# Substitutions in a minibinder against bacterial ribosomal protein uL24

The target was the bacterial large ribosomal subunit protein uL24.

Target sequence: MKKINIRKDDIVQVISGEDVGKKGRVLKIVDEKKKAIVEGINLVKKHKKATKQGEQSGIITMESPISVSNLMIVCPKCNQLTRISHSKTEKKSVRVCKKCGEMISR

Starting binder sequence: GKKKELKRFFEERMKIAAAKGNLDAFDAIQYLLDDNLDDWLEQGKSVEEIKKIPKIILKLASQ

Co-folded model of the target and the binder:
């Protein structure tokens, strides 16, 4: 069972790779929950073909998926790198910031 | 091999965090050692790349 539980809209900080230290919001979880697209993180340049009359072919910058193992969640309450604790309530495990104890909902 | 060396390195960085009173960095490094190290090795990260991570955690999780 995977211990990493990063979800869409979480704020994360990069702990490995070229973008170390940057924070961003998770836009999408991809690759069977092993990778995430994070706003402003892992930007790559793509050569975009000229469209019809646009002639504006060029290099565009896009977020590329990054492995979730390179990310840690930043608690929205205390704004610190945190581990996720799973607290069982009623019918579901909820994510809780180990540092401040707030639910990391959504 | 590599895993024992990396485990020892992470544990040394945990001692540094504890000596500085940075319990957040201590917990984060221990968590990554327990949960992420095997994944990084399977992904083909080098020993040098993995050693950078606890150093960066000490910087990012500072008070």

All structures and binding outcomes described here were predicted by computation, and none was measured.

## Helix 2 opposite target R83 and S69

The first mutant carried D27W, at a helix 2 position where the aspartate only grazed target R83. It underperformed the starting design in silico and was set aside. The complex could not be modelled with confidence, so no contacts could be assigned to the tryptophan. Its large ring may have been hard to accommodate beside the target's long, charged side chains.

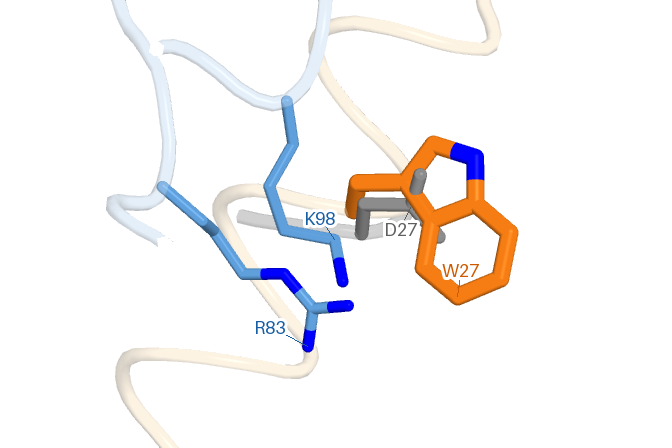
D27W is shown near target R83 and K98, with the old side chain in gray, the new one in orange and the target's residues in blue. Dashes in these pictures mark polar contacts in a single prediction; the discussion ignores those that don't recur across predictions.

W40F, also in helix 2, replaced a tryptophan that donated a hydrogen bond to the backbone of target S69. The substitution was predicted to boost binding, and this mutant became the best design so far. F40 lacked a donor and simply rested against S69. Binder Y31 gained packing on target M72 and hydrogen bonds to the backbone of target S69 and L71, while some contacts with target I15, S16 and N70 were lost. The smaller ring may have let helix 2 settle differently against the target.

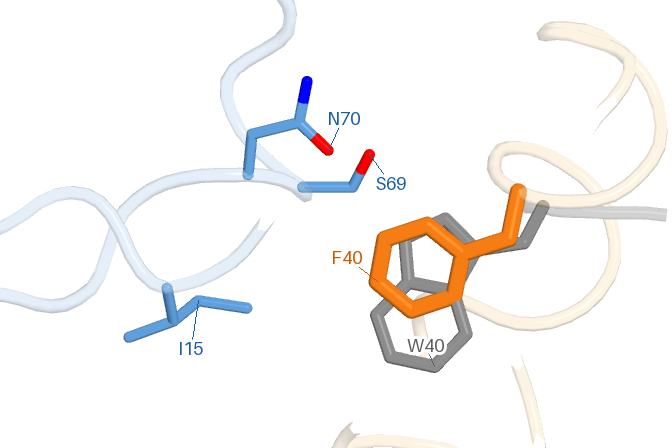
W40F is shown with target I15, S69 and N70.

D27L placed a leucine where the aspartate still made only marginal contact with target R83. It was computed to be neutral and was not kept. L27 lay against target K98 and K99, and binder D24 formed a salt bridge with target K99. At this stage, position 27 apparently did not need a charge and could hold a medium-sized hydrophobic side chain, though not tryptophan.

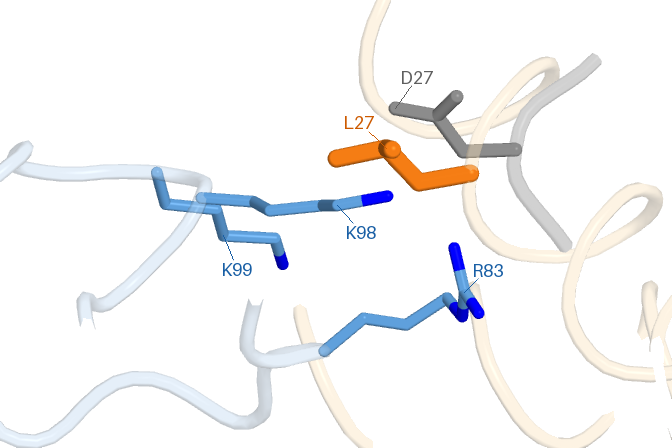
D27L is shown beside target R83, K98 and K99.

## The hydrophobic patch at target I15 and M72

I56V and I57V together shortened adjacent isoleucines in helix 3. I56 had lightly brushed target I15 and V20, and I57 had packed on target I15 and M72. The mutant performed about as well in silico as the best design so far, which was retained. V56 contacted I15, and V57 preserved the packing of its predecessor. Valine keeps the branched, nonpolar shape of isoleucine, which probably sufficed to cover the patch.

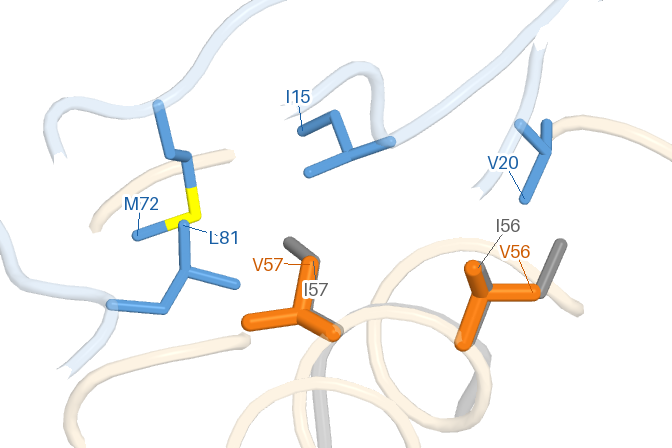
I56V and I57V are shown against target I15, V20, M72 and L81.

The next mutant combined N36Y in helix 2 with I57V. N36 had rested on target S69, and I57 on target I15 and M72. The pair was computed to be favorable, and both substitutions were carried forward. Y36 spread across target I4, I15, S69 and M72 and hydrogen-bonded to the backbone of target L71, while binder Y31 gave up its bonds to the S69 and L71 backbone. V57 kept the isoleucine's partners. Tyrosine suits a nonpolar surface bordered by exposed backbone, making it the likelier contributor, but neither substitution was tested alone.

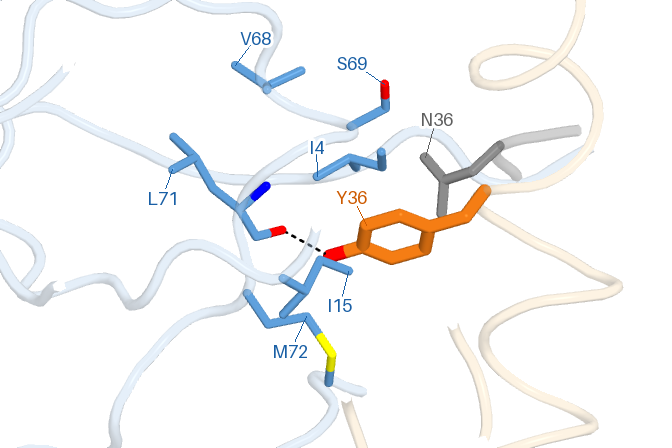
N36Y is shown among target I4, I15, V68, S69, L71 and M72.

V57A further trimmed the side chain lying on target I15 and M72. This change was expected to hurt binding, and the valine stayed. A57 scarcely reached target I15, M72 or L81. Binder Y36 lost its contact with I15 and its bond to the L71 backbone, and binder Y31 came away from M72. A lone methyl group was probably too small to fill the site and support the neighboring packing.

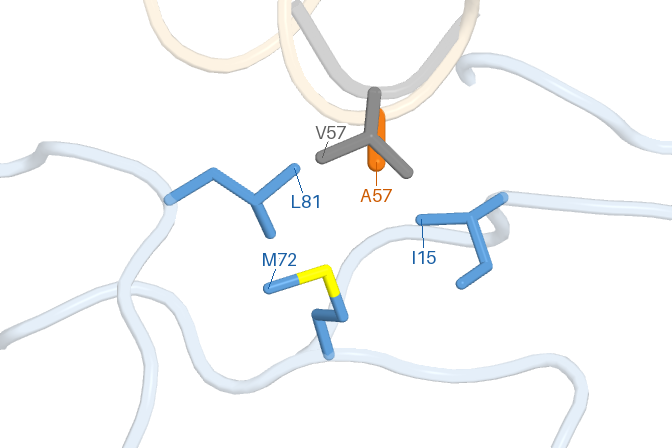
V57A is shown facing target I15, M72 and L81.

## Side chains along helix 2 and the following loop

D35N exchanged an acid for an amide at a helix 2 position that had only slight contact with target I4. The mutant outperformed the best design so far in silico and replaced it. N35 packed on target K3. Farther away, binder L60 gained contact with target L81, and the backbone of binder A61 hydrogen-bonded to target K99. Losing a negative charge near a lysine would not ordinarily help, so a small shift in the pose may have mattered more than local electrostatics.

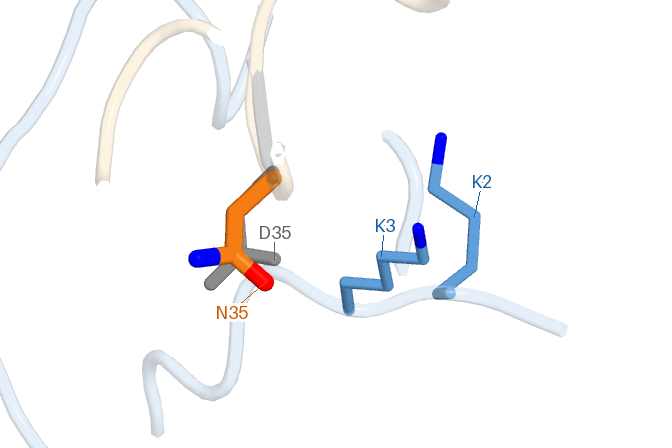
D35N is shown next to target K2 and K3.

Y31H and K45Q were introduced together. Y31 had packed on target M72 and R83 and hydrogen-bonded to the backbone of target I84, while K45, in the loop, had hydrogen-bonded to target S16 and N70. Binding was predicted to diminish sharply, and both substitutions were dropped. No reliable model of the complex emerged. The shorter replacements may have failed to reach their partners in separate parts of the interface, but their individual effects could not be told apart.

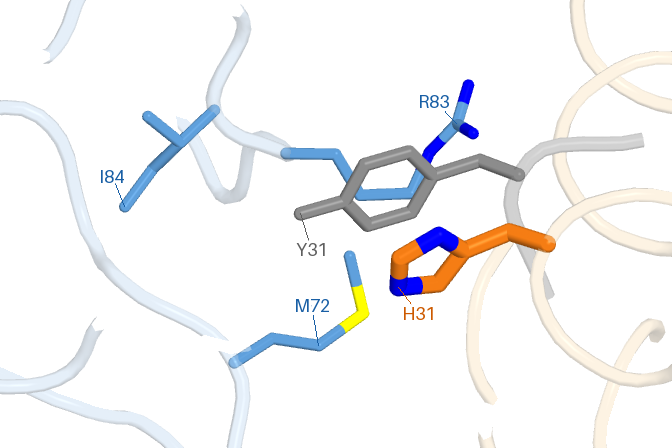
Y31H is shown with target M72, R83 and I84.

Another mutant paired A28K with D39N, both in helix 2. A28 had been at the edge of contact with target R83, and D39 had packed on target S69. The combination was computed to be unfavorable and was discarded. K28 hydrogen-bonded to the backbone of target L81 but brought its positive charge close to target K99, and binder D24 lost its salt bridge with R83. N39 remained on S69. Repulsion at position 28 was a plausible cause, although removing the charge at position 39 could also have contributed.

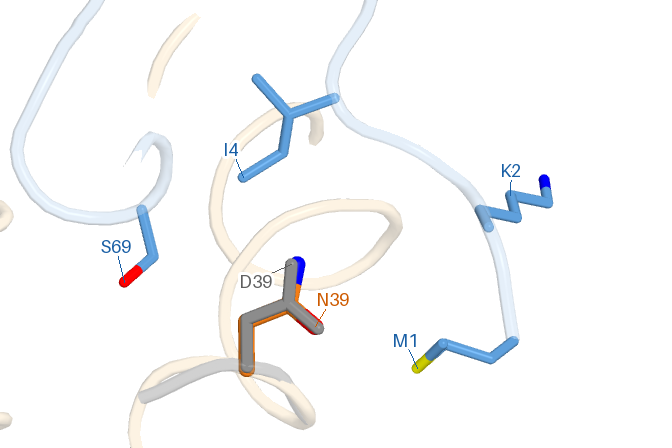
D39N is shown near target M1, K2, I4 and S69.

F26K replaced a helix 2 phenylalanine that had no persistent contact with the target. The mutant underperformed by a wide margin in silico, so F26 was retained. K26 made no lasting contact either, yet binder Y31 lost its hold on target M72 and the I84 backbone, and binder D24 switched from target R83 to K99. The phenylalanine may have supported the binder's own fold, in which case a charged replacement could have disturbed the interface indirectly.

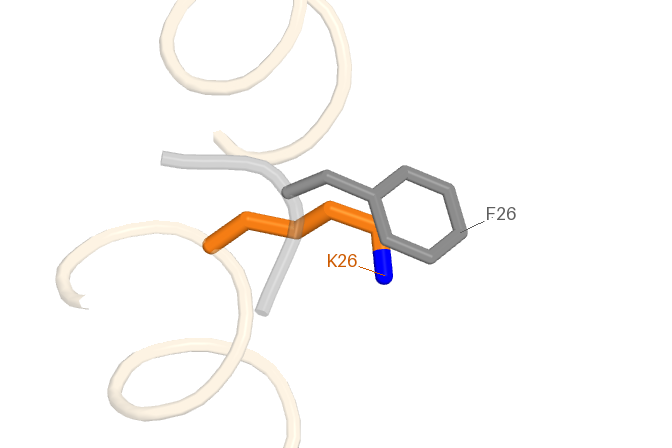
F26K is shown with no target residue close enough to be drawn.

## The contacts at target I15, S69 and R83

I56V was then tested alone, at a point when I56 packed on target I15. It was expected to hurt binding considerably and was not adopted. V56 only skimmed target I15 and V20, while binder D27 gained a salt bridge with target R83. Looser packing may have played a part, but the contacts did not account for so large an effect, particularly as the earlier mutant containing V56 had been neutral.

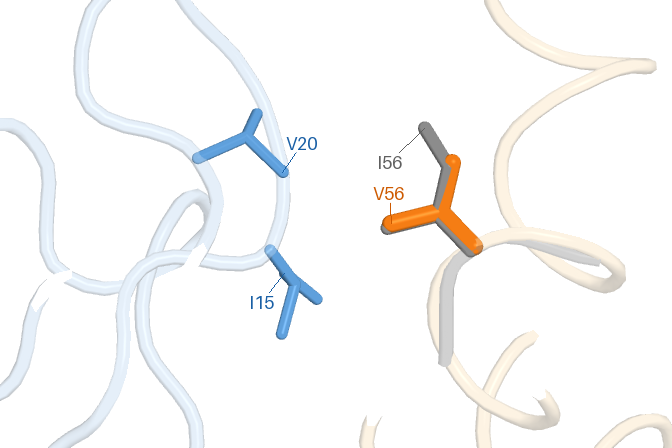
I56V is shown opposite target I15 and V20.

D39L and V57I altered the aspartate on target S69 and the valine on target I15 and M72. Together they were computed to be strongly unfavorable, and neither was kept. L39 lay on target I4 instead of S69. The restored I57 touched I15 but not M72, and binder Y36 also lost M72. Isoleucine had been accommodated before Y36 arrived, so it may now have crowded the patch. Alternatively, leucine may have been a poor match for the polar surroundings of position 39.

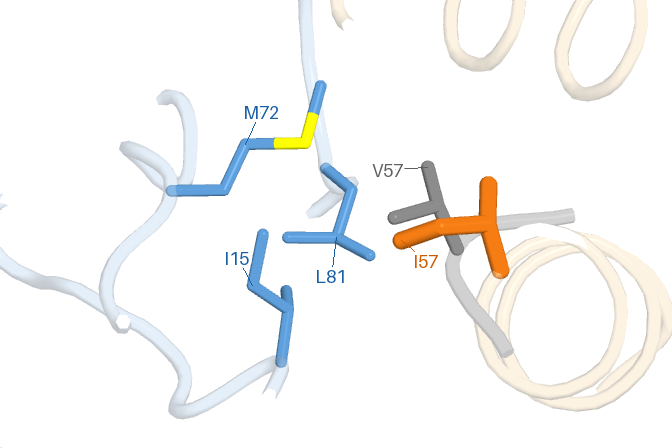
V57I is shown with target I15, M72 and L81.

A28D put an acid in place of the alanine that barely reached target R83. The substitution was expected to help, and the mutant became the best design so far. D28 formed salt bridges with target R83 and K99. Binder D24 added a bridge to K99 and binder D27 one to R83, although the contacts of binder L60 with target L81 and binder A61 with K99 disappeared. The acidic cluster probably complemented this basic patch, consistent with the poorer prediction for the mutant containing K28.

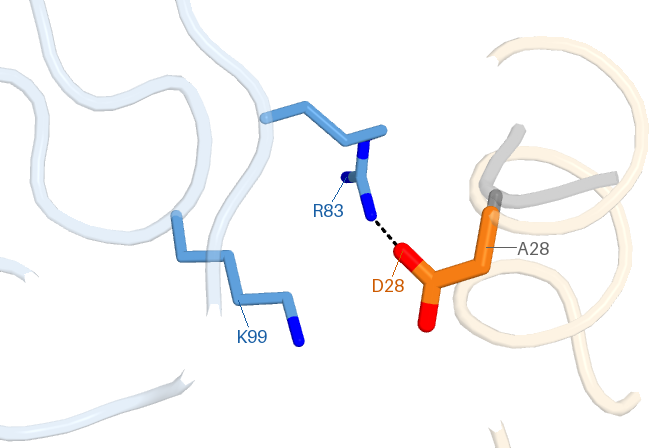
A28D is shown with target R83 and K99.

## Helix 3 and the adjoining face of helix 2

I56V was tested again with D28 present, the isoleucine still resting on target I15. This time binding was predicted to be essentially unchanged, and I56 remained. V56 maintained the contact with I15. Tolerance for valine thus seemed to depend on the rest of the design, as both neutral mutants had V56 packed on I15 and the unfavorable one did not.

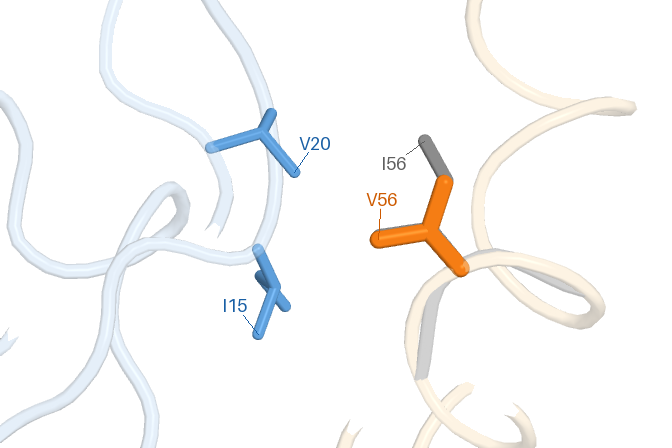
I56V is shown beside target I15 and V20 in the design containing D28.

E49K reversed the charge of a helix 3 residue that lay just within reach of target S16 and G17. The change was predicted to diminish binding greatly and was rejected. K49 had no stable partner on the target. Binder Y31 lost its hydrogen bond to the target I84 backbone, and the backbone of binder D34 lost its bond to target K3. The glutamate may have helped position the helices or favored approach to the lysine-rich target, since its own sparse contacts did not explain the result.

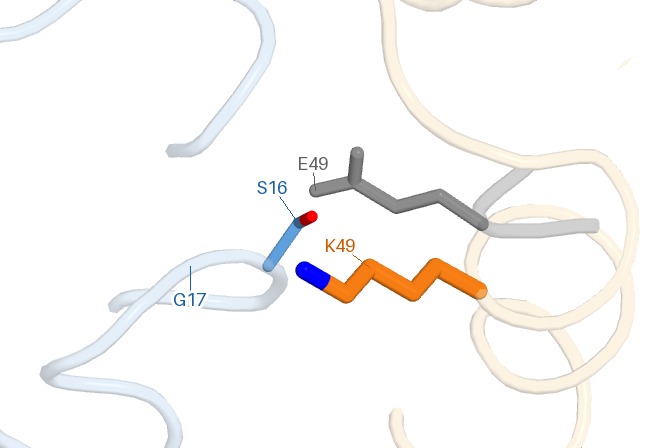
E49K is shown near target S16 and G17.

K59E made the opposite charge reversal, at a helix 3 position with no sustained target contact. It was computed to make little difference, and the lysine was kept. E59 likewise stayed clear of the target. Added negative charge appeared to be useful only where it had a basic partner nearby.

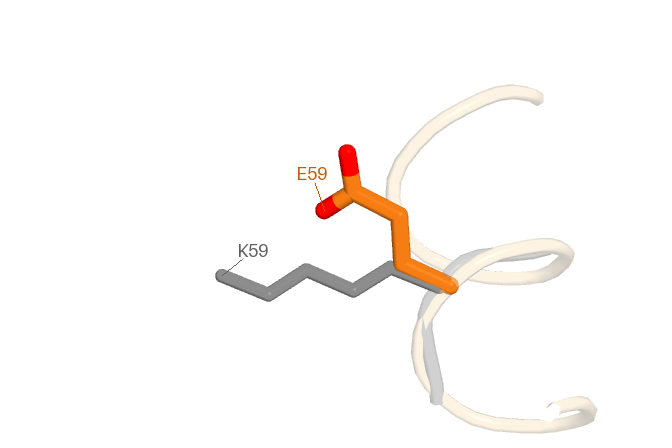
K59E is shown without target residues, as none was close enough to be drawn.

D28L and Y36H were combined in helix 2. D28 had formed salt bridges with target R83 and K99, and Y36 had covered target I4, I15, S69 and M72 while bonding to the L71 backbone. The mutant severely underperformed in silico, leaving the best design so far in place. L28 could only pack against R83. H36 retained I4 and S69 and bonded to the S69 backbone, but no longer reached I15, M72 or L71. Lost charge pairing, reduced hydrophobic coverage or both could have been responsible.

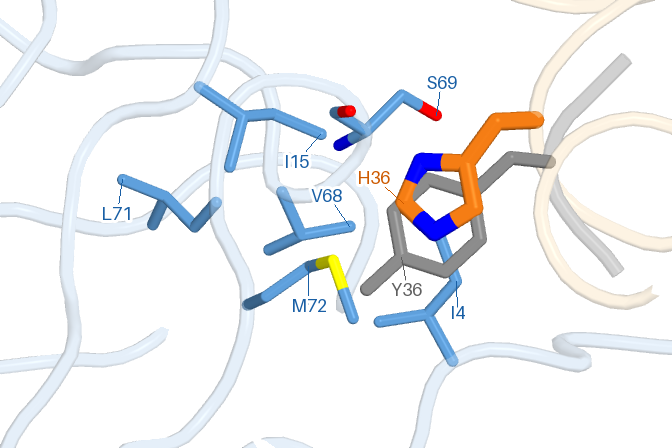
Y36H is shown among target I4, I15, V68, S69, L71 and M72.

## The complete interface

The best design overall carried A28D, D35N, N36Y, W40F and I57V. It far outperformed the starting design in silico, and its interface was predicted with confidence.

Final binder sequence: GKKKELKRFFEERMKIAAAKGNLDAFDDIQYLLDNYLDDFLEQGKSVEEIKKIPKIVLKLASQ

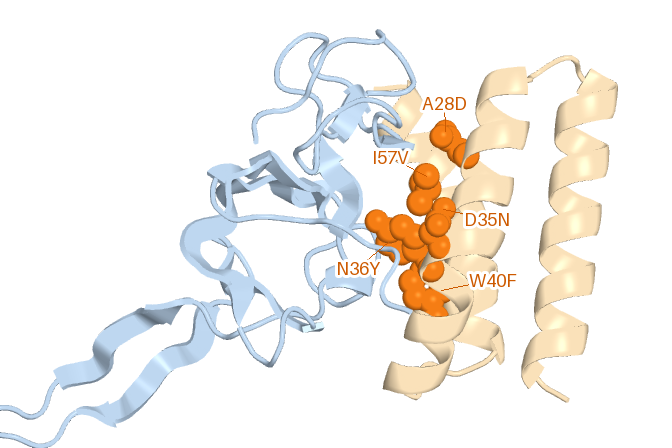
The whole final complex is shown with the target in pale blue, the binder in pale orange and the side chains that differ from the start as orange spheres.

The predictions favored a binder that covered the hydrophobic patch at target I15 and M72 and met target R83 and K99 with acids. On the patch, the preferred arrangement had tyrosines at binder positions 31 and 36, each combining ring packing with a hydrogen bond to target backbone. Branched nonpolar residues completed it, with valine at 57, isoleucine the safer choice at 56, and L60 lying on target Q13, I15 and G21. Aspartate at 28, alongside D24 and D27, complemented the basic patch.

Around the rim, the models favored phenylalanine over tryptophan at binder position 40 and asparagine over aspartate at 35. The best design also kept D39 paired with target K2, Q43 bonded to target S67 and S69, and K45 bonded to target S16 and N70, although none of these was varied alone.

The predictions argued against tryptophan at binder position 27, alanine at 57, and lysine in place of F26 or E49, even though those last residues made little or no target contact. On the weaker evidence of paired substitutions, they also disfavored lysine or leucine at 28, histidine at 31 or 36, glutamine at 45, loss of the acid at 39, and a return to isoleucine at 57 once Y36 was present.